# Side-chain swaps in a nanobody against signal peptidase I

The target was signal peptidase I from Lactobacillus.

Target sequence: MALFYLLFTFILSNDVVSGISMQPNFEDRDRVISVKHTEVKRNDIVILKAPHRALYIKRVIGMPGDRIKFKNDVLYINNQKTAEPYLTEGKRLYANGALYTSDFTLDKLQVTHGIAKVPQDSYFVMGDHRNVSRDSREIGYVSKDKIIGVVKLRYWPLQKITTY

Starting nanobody, numbered sequentially rather than by an antibody scheme: QVQLVESGGGVVQAGGSLRLSCAASGSTSRPEYAAWYRQAPGNVRRLVAAINSDLEPPNYEDSVRGRFTISRDNAENTVSLQMNSLKPEDTAIYYCNVQSRRRGEPYNPSSWGQGTQVTVSS

Folding the sequences together gives this model.
Amino acid sequence: MALFYLLFTFILSNDVVSGISMQPNFEDRDRVISVKHTEVKRNDIVILKAPHRALYIKRVIGMPGDRIKFKNDVLYINNQKTAEPYLTEGKRLYANGALYTSDFTLDKLQVTHGIAKVPQDSYFVMGDHRNVSRDSREIGYVSKDKIIGVVKLRYWPLQKITTY
Amino acid sequence: QVQLVESGGGVVQAGGSLRLSCAASGSTSRPEYAAWYRQAPGNVRRLVAAINSDLEPPNYEDSVRGRFTISRDNAENTVSLQMNSLKPEDTAIYYCNVQSRRRGEPYNPSSWGQGTQVTVSS
């Protein structure tokens, strides 16, 4: 119907998750609905355009102006220790005594070129499967115009329907 | 369950080279993710190098970039780490890890192998 066409052309996006970078919170082949053209907030899960025509699903960790540090699996935003409860199950399943998120500061990543704060038109994104995810640690800051939408609903599989 | 056996470690002088190998058995599918980790005395296991996808270049810890090369041989289901220009700071036990996109089978790091010792003397 014309109403569904307009909705999914201009407001919503229907996407299929590909890969393992958001495990265990999102699995390969999960189906999600995203809202286009909406405000991006810290910890939002976004669909974004990545290099080589790839589409990524990642979590927003750094907002414009943020300074980010990871040390011994602890996140610091603007020098404040910040909890990451969305990693609890993944650490149990995938880390088992290894460092789940490698240590870094923004200015020491090669891909940020010494820029220590998230630029005003950009985000710093990471996958929840920290030790396997290819994300801002490897592709740098993600410009706002690369964000396709903010994930609001996983509707498949039916046993795992979740709003965000 | 995937079984991981690391090999190729040893004692080497600074500036030397070693090639580590990891055999992954018990899997019927090609792993999406393959990586090498290392653990220095008194520290946690840390990522050294990873192949996340055939379509993307490998990523490396900054301290080893340009010196180490990760590769995999799909025919033999092995993962290798060529280590050149070795430094005393590279001394550690090296572990491999693989993970698969195959539905319901993320490989849990709790099945780490025994690792292979690399000792770089000055």

All structures and binding effects described here were predicted by computation, and none was measured.

## Round 1: E56D and R101N

Together, E56D and R101N were predicted to weaken binding, so the starting nanobody remained the template, the design on which the next swap was made. In CDR2, E56 had formed a salt bridge with target R134 and a hydrogen bond with target Y56. In CDR3, R101 had done the same with target D28 and S18, respectively. The variant could not be placed reliably. Losing the positive charge beside D28 may have hurt, but neither swap was tested alone.

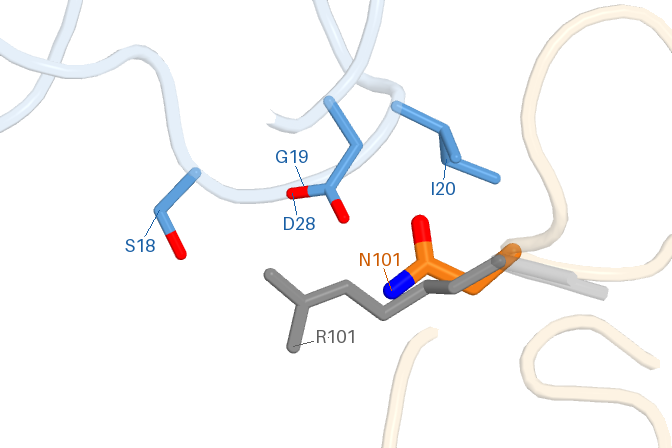
R101N near target S18, I20 and D28, with the old side chain gray, the new one orange and target residues blue. Each close-up shows one of several predicted models, with close polar atoms joined by dashes; only those that persist from model to model count as bonds in the text.

## Round 2: P109I

The CDR3 swap P109I was predicted to boost binding greatly, and it entered the template. Proline had rested against target Y94, whereas isoleucine made no lasting contact. Elsewhere, binder R45 gained a hydrogen bond to the backbone of target N96, while binder E56 lost its bond to target Y56 and binder N59 its packing against target E138. These contacts did not explain so large a gain; perhaps removing proline's rigid ring let the loop settle differently.

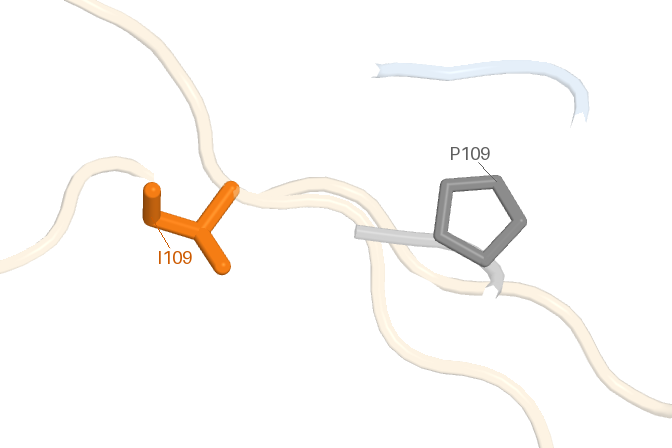
P109I, with the old binder laid onto the new pose and no target residue near enough to draw.

## Round 3: Q99T

With Q99T in CDR3, the nanobody was far less likely to bind, by the model, and the swap was dropped. Glutamine had lain against target Y94 and hydrogen-bonded to target H129 and N131. No dependable pose emerged for threonine, which may have fitted poorly because it branches close to the backbone and lacks an amide.

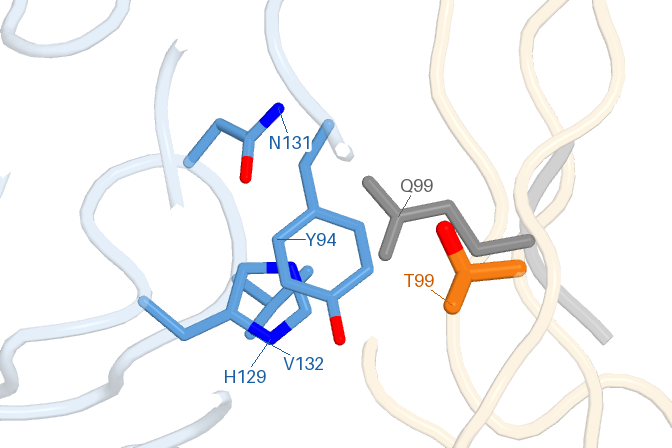
Q99T among target Y94, H129, N131 and V132.

## Round 4: N52T

Predicted binding hardly moved with N52T, and the template stood. The CDR2 asparagine had hydrogen-bonded to the backbone of target V132, which threonine only grazed. Binder Y37 also lost its hydrogen bond to target N131, suggesting that neither bond was essential.

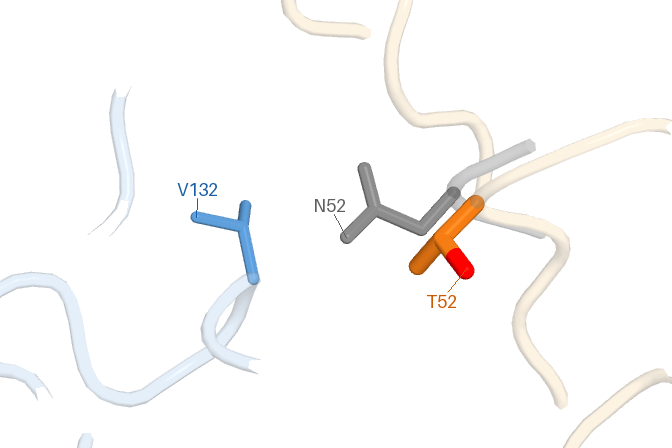
N52T beside target V132.

## Round 5: N52S

N52S was computed to be neutral and was not kept. Serine gave up the bond to target V132 without finding a steady partner, and binder E56 lost its packing and salt bridge with target R134. This part of CDR2 appeared to contribute little.

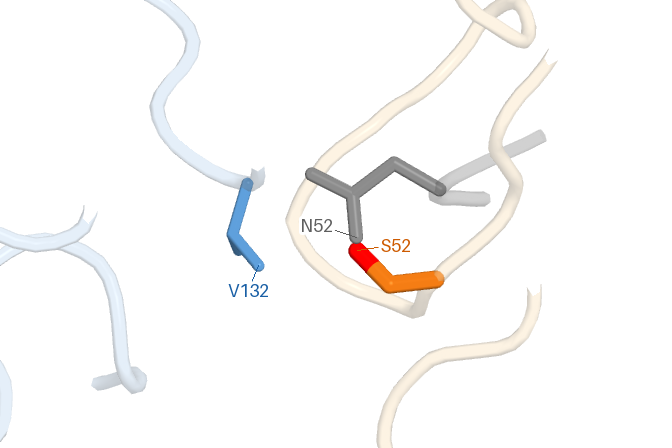
N52S with target V132.

## Round 6: Y33G

The CDR1 swap Y33G was predicted to diminish binding sharply and was discarded. Tyrosine had packed against target N131 and V132 and hydrogen-bonded to the N131 backbone. The variant's placement was uncertain. Having no side chain, glycine probably left nothing to pack there, and it may also have loosened the loop.

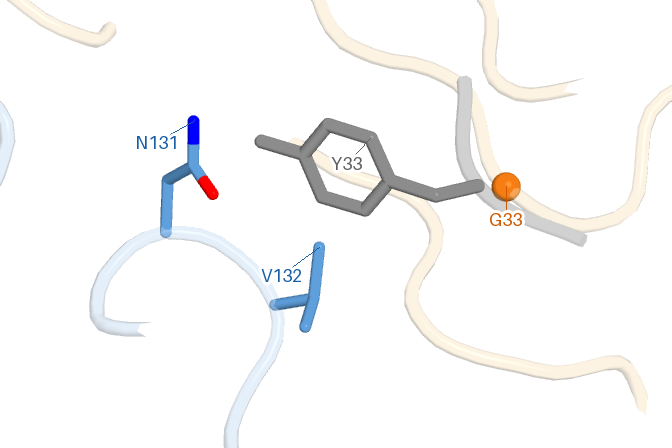
Y33G laid onto the earlier design's pose, beside target N131 and V132.

## Round 7: P106K and N108Q

Combining P106K and N108Q in CDR3 left predicted binding about the same, and neither was retained. P106 had brushed target Q23 and E27, and N108 target I20, Q23 and Y94. Lysine now leaned on E27 without forming a salt bridge, while glutamine lay against I20 and Q23. Closer contact by these long polar side chains brought no evident net benefit.

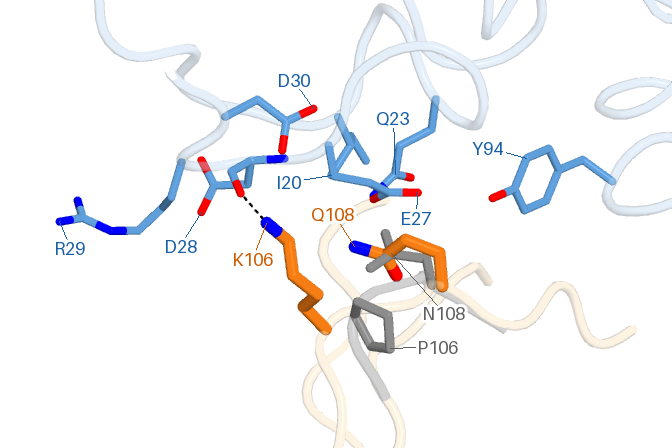
P106K and N108Q with target residues including I20, Q23, E27 and Y94.

## Round 8: N108E

N108E was computed to be strongly unfavorable, leaving the template unchanged. Asparagine had lightly touched target I20, Q23 and Y94; the glutamate variant had no trustworthy pose. A plausible cause was the cost of stripping water from a charged group beside the largely nonpolar I20 and Y94.

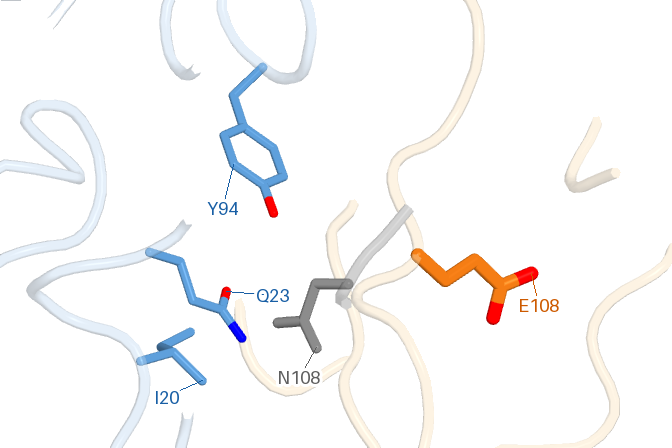
N108E laid onto the earlier design's pose, near target I20, Q23 and Y94.

## Round 9: N108V

The N108V variant was predicted to bind far better and became the template. Valine packed against target I20 and Y94, which asparagine had only skimmed. The backbone of binder P106 also gained a hydrogen bond to target Q23, although binder V44 lost its packing against target A98. A compact hydrophobic side chain seemed well matched to a patch formed by an isoleucine and an aromatic ring.

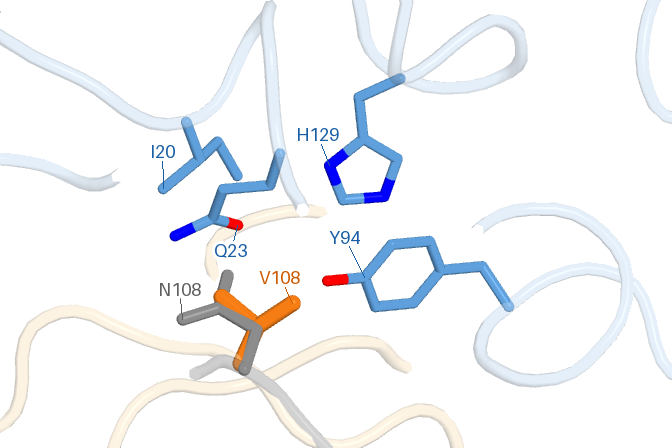
N108V among target I20, Q23, Y94 and H129.

## Round 10: N97A and R101H

Pairing N97A with R101H in CDR3 was predicted to weaken binding severely, and both were set aside. N97 had made only glancing contact with target N131, whereas R101 had formed a salt bridge with target D28. The new complex could not be modelled with confidence. Histidine, shorter and mostly uncharged, would replace that bridge poorly, though N97A may have shared the blame.

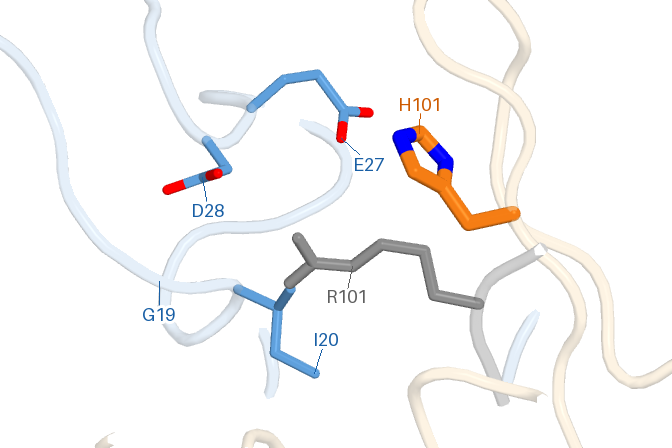
R101H near target G19, I20, E27 and D28.

## Round 11: Y107R and S110A

Y107R and S110A, both in CDR3, were together predicted to strengthen binding and joined the template. Tyrosine had scarcely met target Q23 and E27; arginine lay along target Q23, P24 and E27 and formed a salt bridge with E27. Alanine kept serine's packing against target Y94 but lost the hydrogen bond to its backbone. The backbone of binder V108 gained hydrogen bonds to target Q23 and Y94, while binder W112 stopped packing against target A98. The new charge pair may have helped, but the swaps' contributions could not be separated.

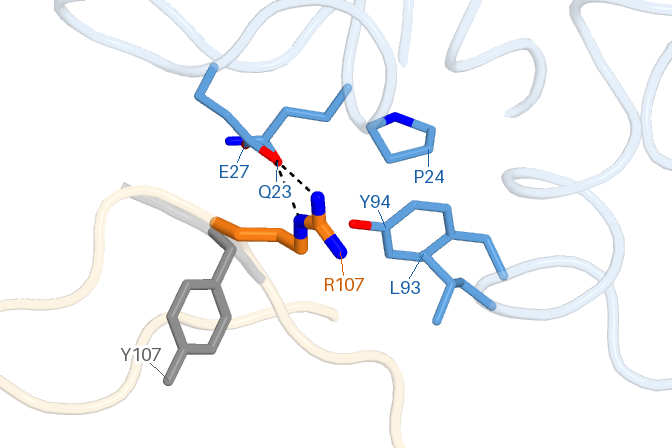
Y107R with target Q23, P24, E27, L93 and Y94.

## Round 12: Y33D

By the model, Y33D made the nanobody much less likely to bind, and it was rejected. Tyrosine had packed against target N131 and V132, but aspartate yielded no reliable arrangement. Its negative charge probably sat poorly beside the nonpolar valine and the backbone oxygens of this target loop.

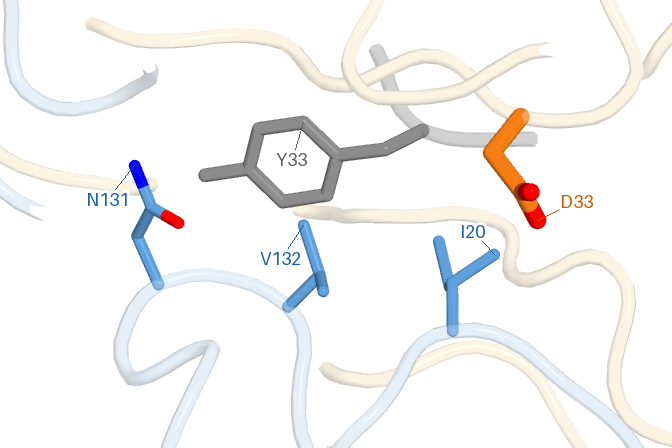
Y33D near target I20, N131 and V132.

## Round 13: N59R

N59R in CDR2 made no appreciable difference to predicted binding, so the template held. Asparagine had just reached target E138. Arginine packed against it, formed a salt bridge with it and hydrogen-bonded to the backbones of target N131 and S133, while binder E56 lost its packing against target R134. The richer contacts did not account for the flat outcome.

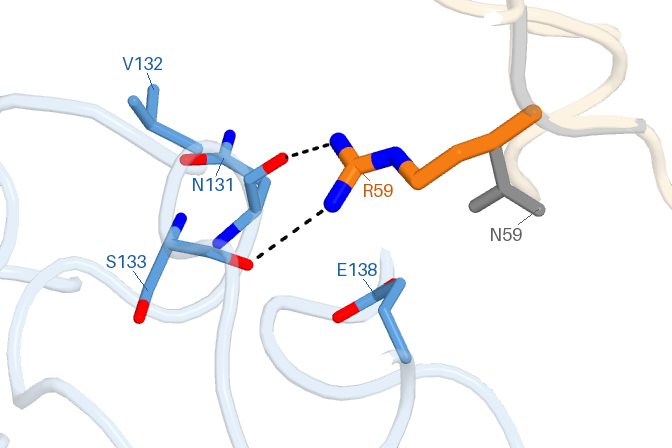
N59R beside target N131, V132, S133 and E138.

## Round 14: Y33S

The Y33S variant was predicted to bind about as well as the template and was not adopted. Serine lost tyrosine's contacts with target N131 but still packed against target V132, and binder R107 gained packing against target L93. The aromatic ring thus seemed dispensable, provided an uncharged side chain still met V132.

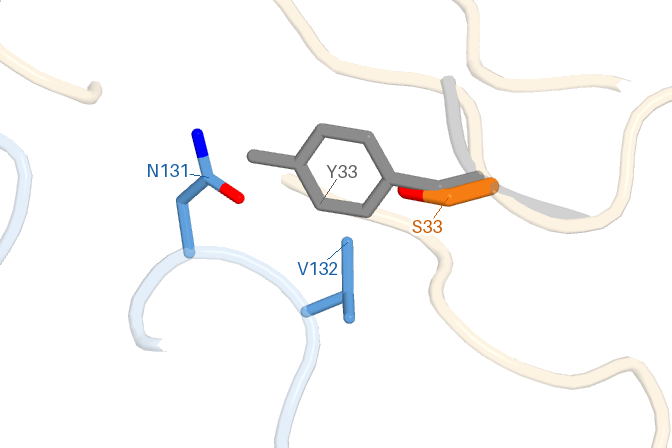
Y33S with target N131 and V132.

## Round 15: Q99N

Q99N had little computed effect on binding, and glutamine stayed. Its packing against target Y94 and hydrogen bond to target H129 gave way to faint contacts with those residues and target V132. Set beside Q99T, this suggested that an amide, or the absence of threonine's branching, mattered more than reach.

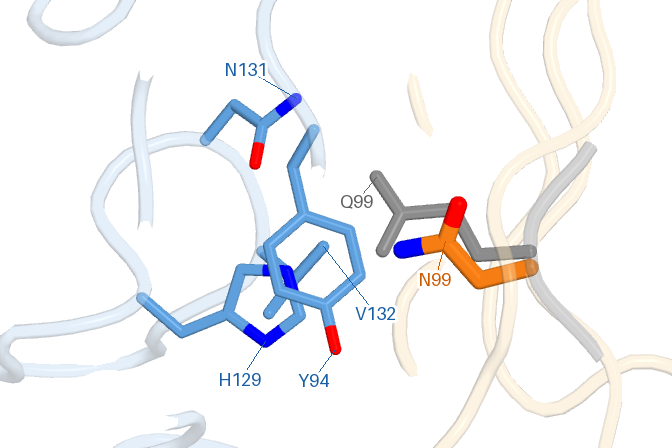
Q99N among target Y94, H129, N131 and V132.

## Round 16: N52H and E56D

N52H with E56D was computed to be neutral, and neither went forward. Histidine preserved the hydrogen bond to the backbone of target V132 and added packing against target V132 and R134. Aspartate, though shorter, kept glutamate's packing and salt bridge with R134. That cast more suspicion on R101N in round 1, although the template had since changed.

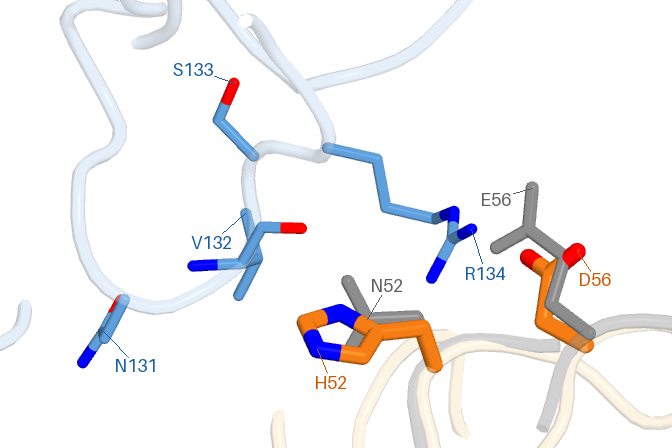
N52H and E56D near target N131, V132, S133 and R134.

## Round 17: N52T

Tried on the newer template, N52T again left predicted binding essentially unchanged and was not kept. Threonine traded the hydrogen bond to the backbone of target V132 for packing against that residue, apparently an even exchange.

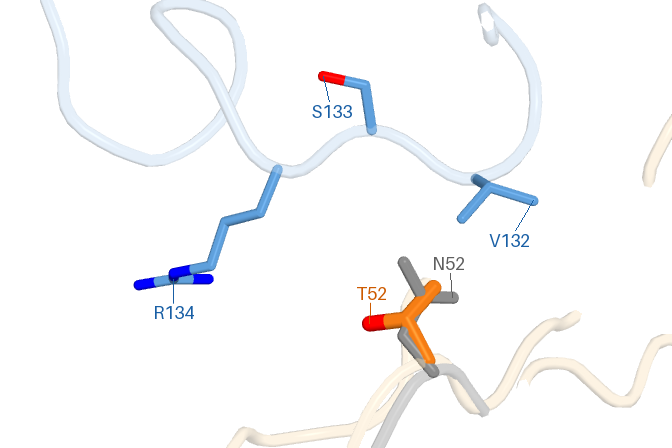
N52T beside target V132, S133 and R134.

## What the predictions favored

The best design was the template from round 11, carrying Y107R, N108V, P109I and S110A. It was predicted to bind far better than the starting nanobody, with a confidently modelled interface.

Final sequence: QVQLVESGGGVVQAGGSLRLSCAASGSTSRPEYAAWYRQAPGNVRRLVAAINSDLEPPNYEDSVRGRFTISRDNAENTVSLQMNSLKPEDTAIYYCNVQSRRRGEPRVIASWGQGTQVTVSS

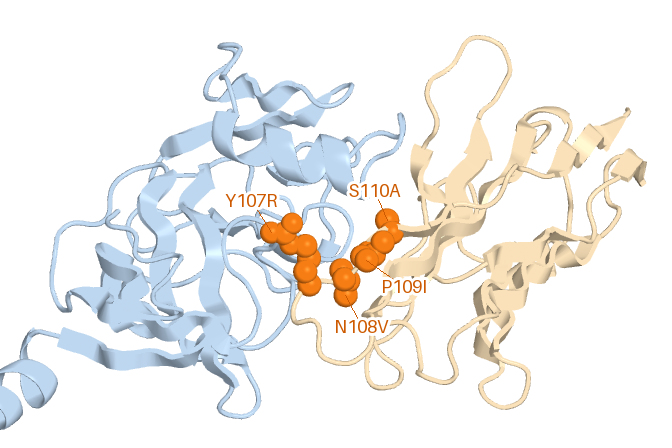
The final complex, with the target pale blue, the binder pale orange and side chains that differ from the start as orange spheres.

All the predicted gains came from CDR3. The predictions favored a compact hydrophobic residue at binder position 108, against target I20 and Y94, and isoleucine over proline at 109, possibly for loop shape. They also favored, as a pair, arginine at 107 facing target E27 and alanine at 110 against target Y94.

Other binder positions seemed to anchor the interface: an amide at 99 near target H129, tyrosine or serine at 33 against target V132, and probably arginine at 101 opposite target D28, though it was never swapped alone. Framework residues Y37, V44, R45, R46 and W112 supplied further contacts, including with target A98, L99 and D103, but went untested. CDR2 positions 52, 56 and 59 tolerated several swaps without predicted gain.

The predictions argued against glycine or aspartate at binder position 33, threonine at 99, glutamate at 108 and, less certainly, giving up the positive charge at 101.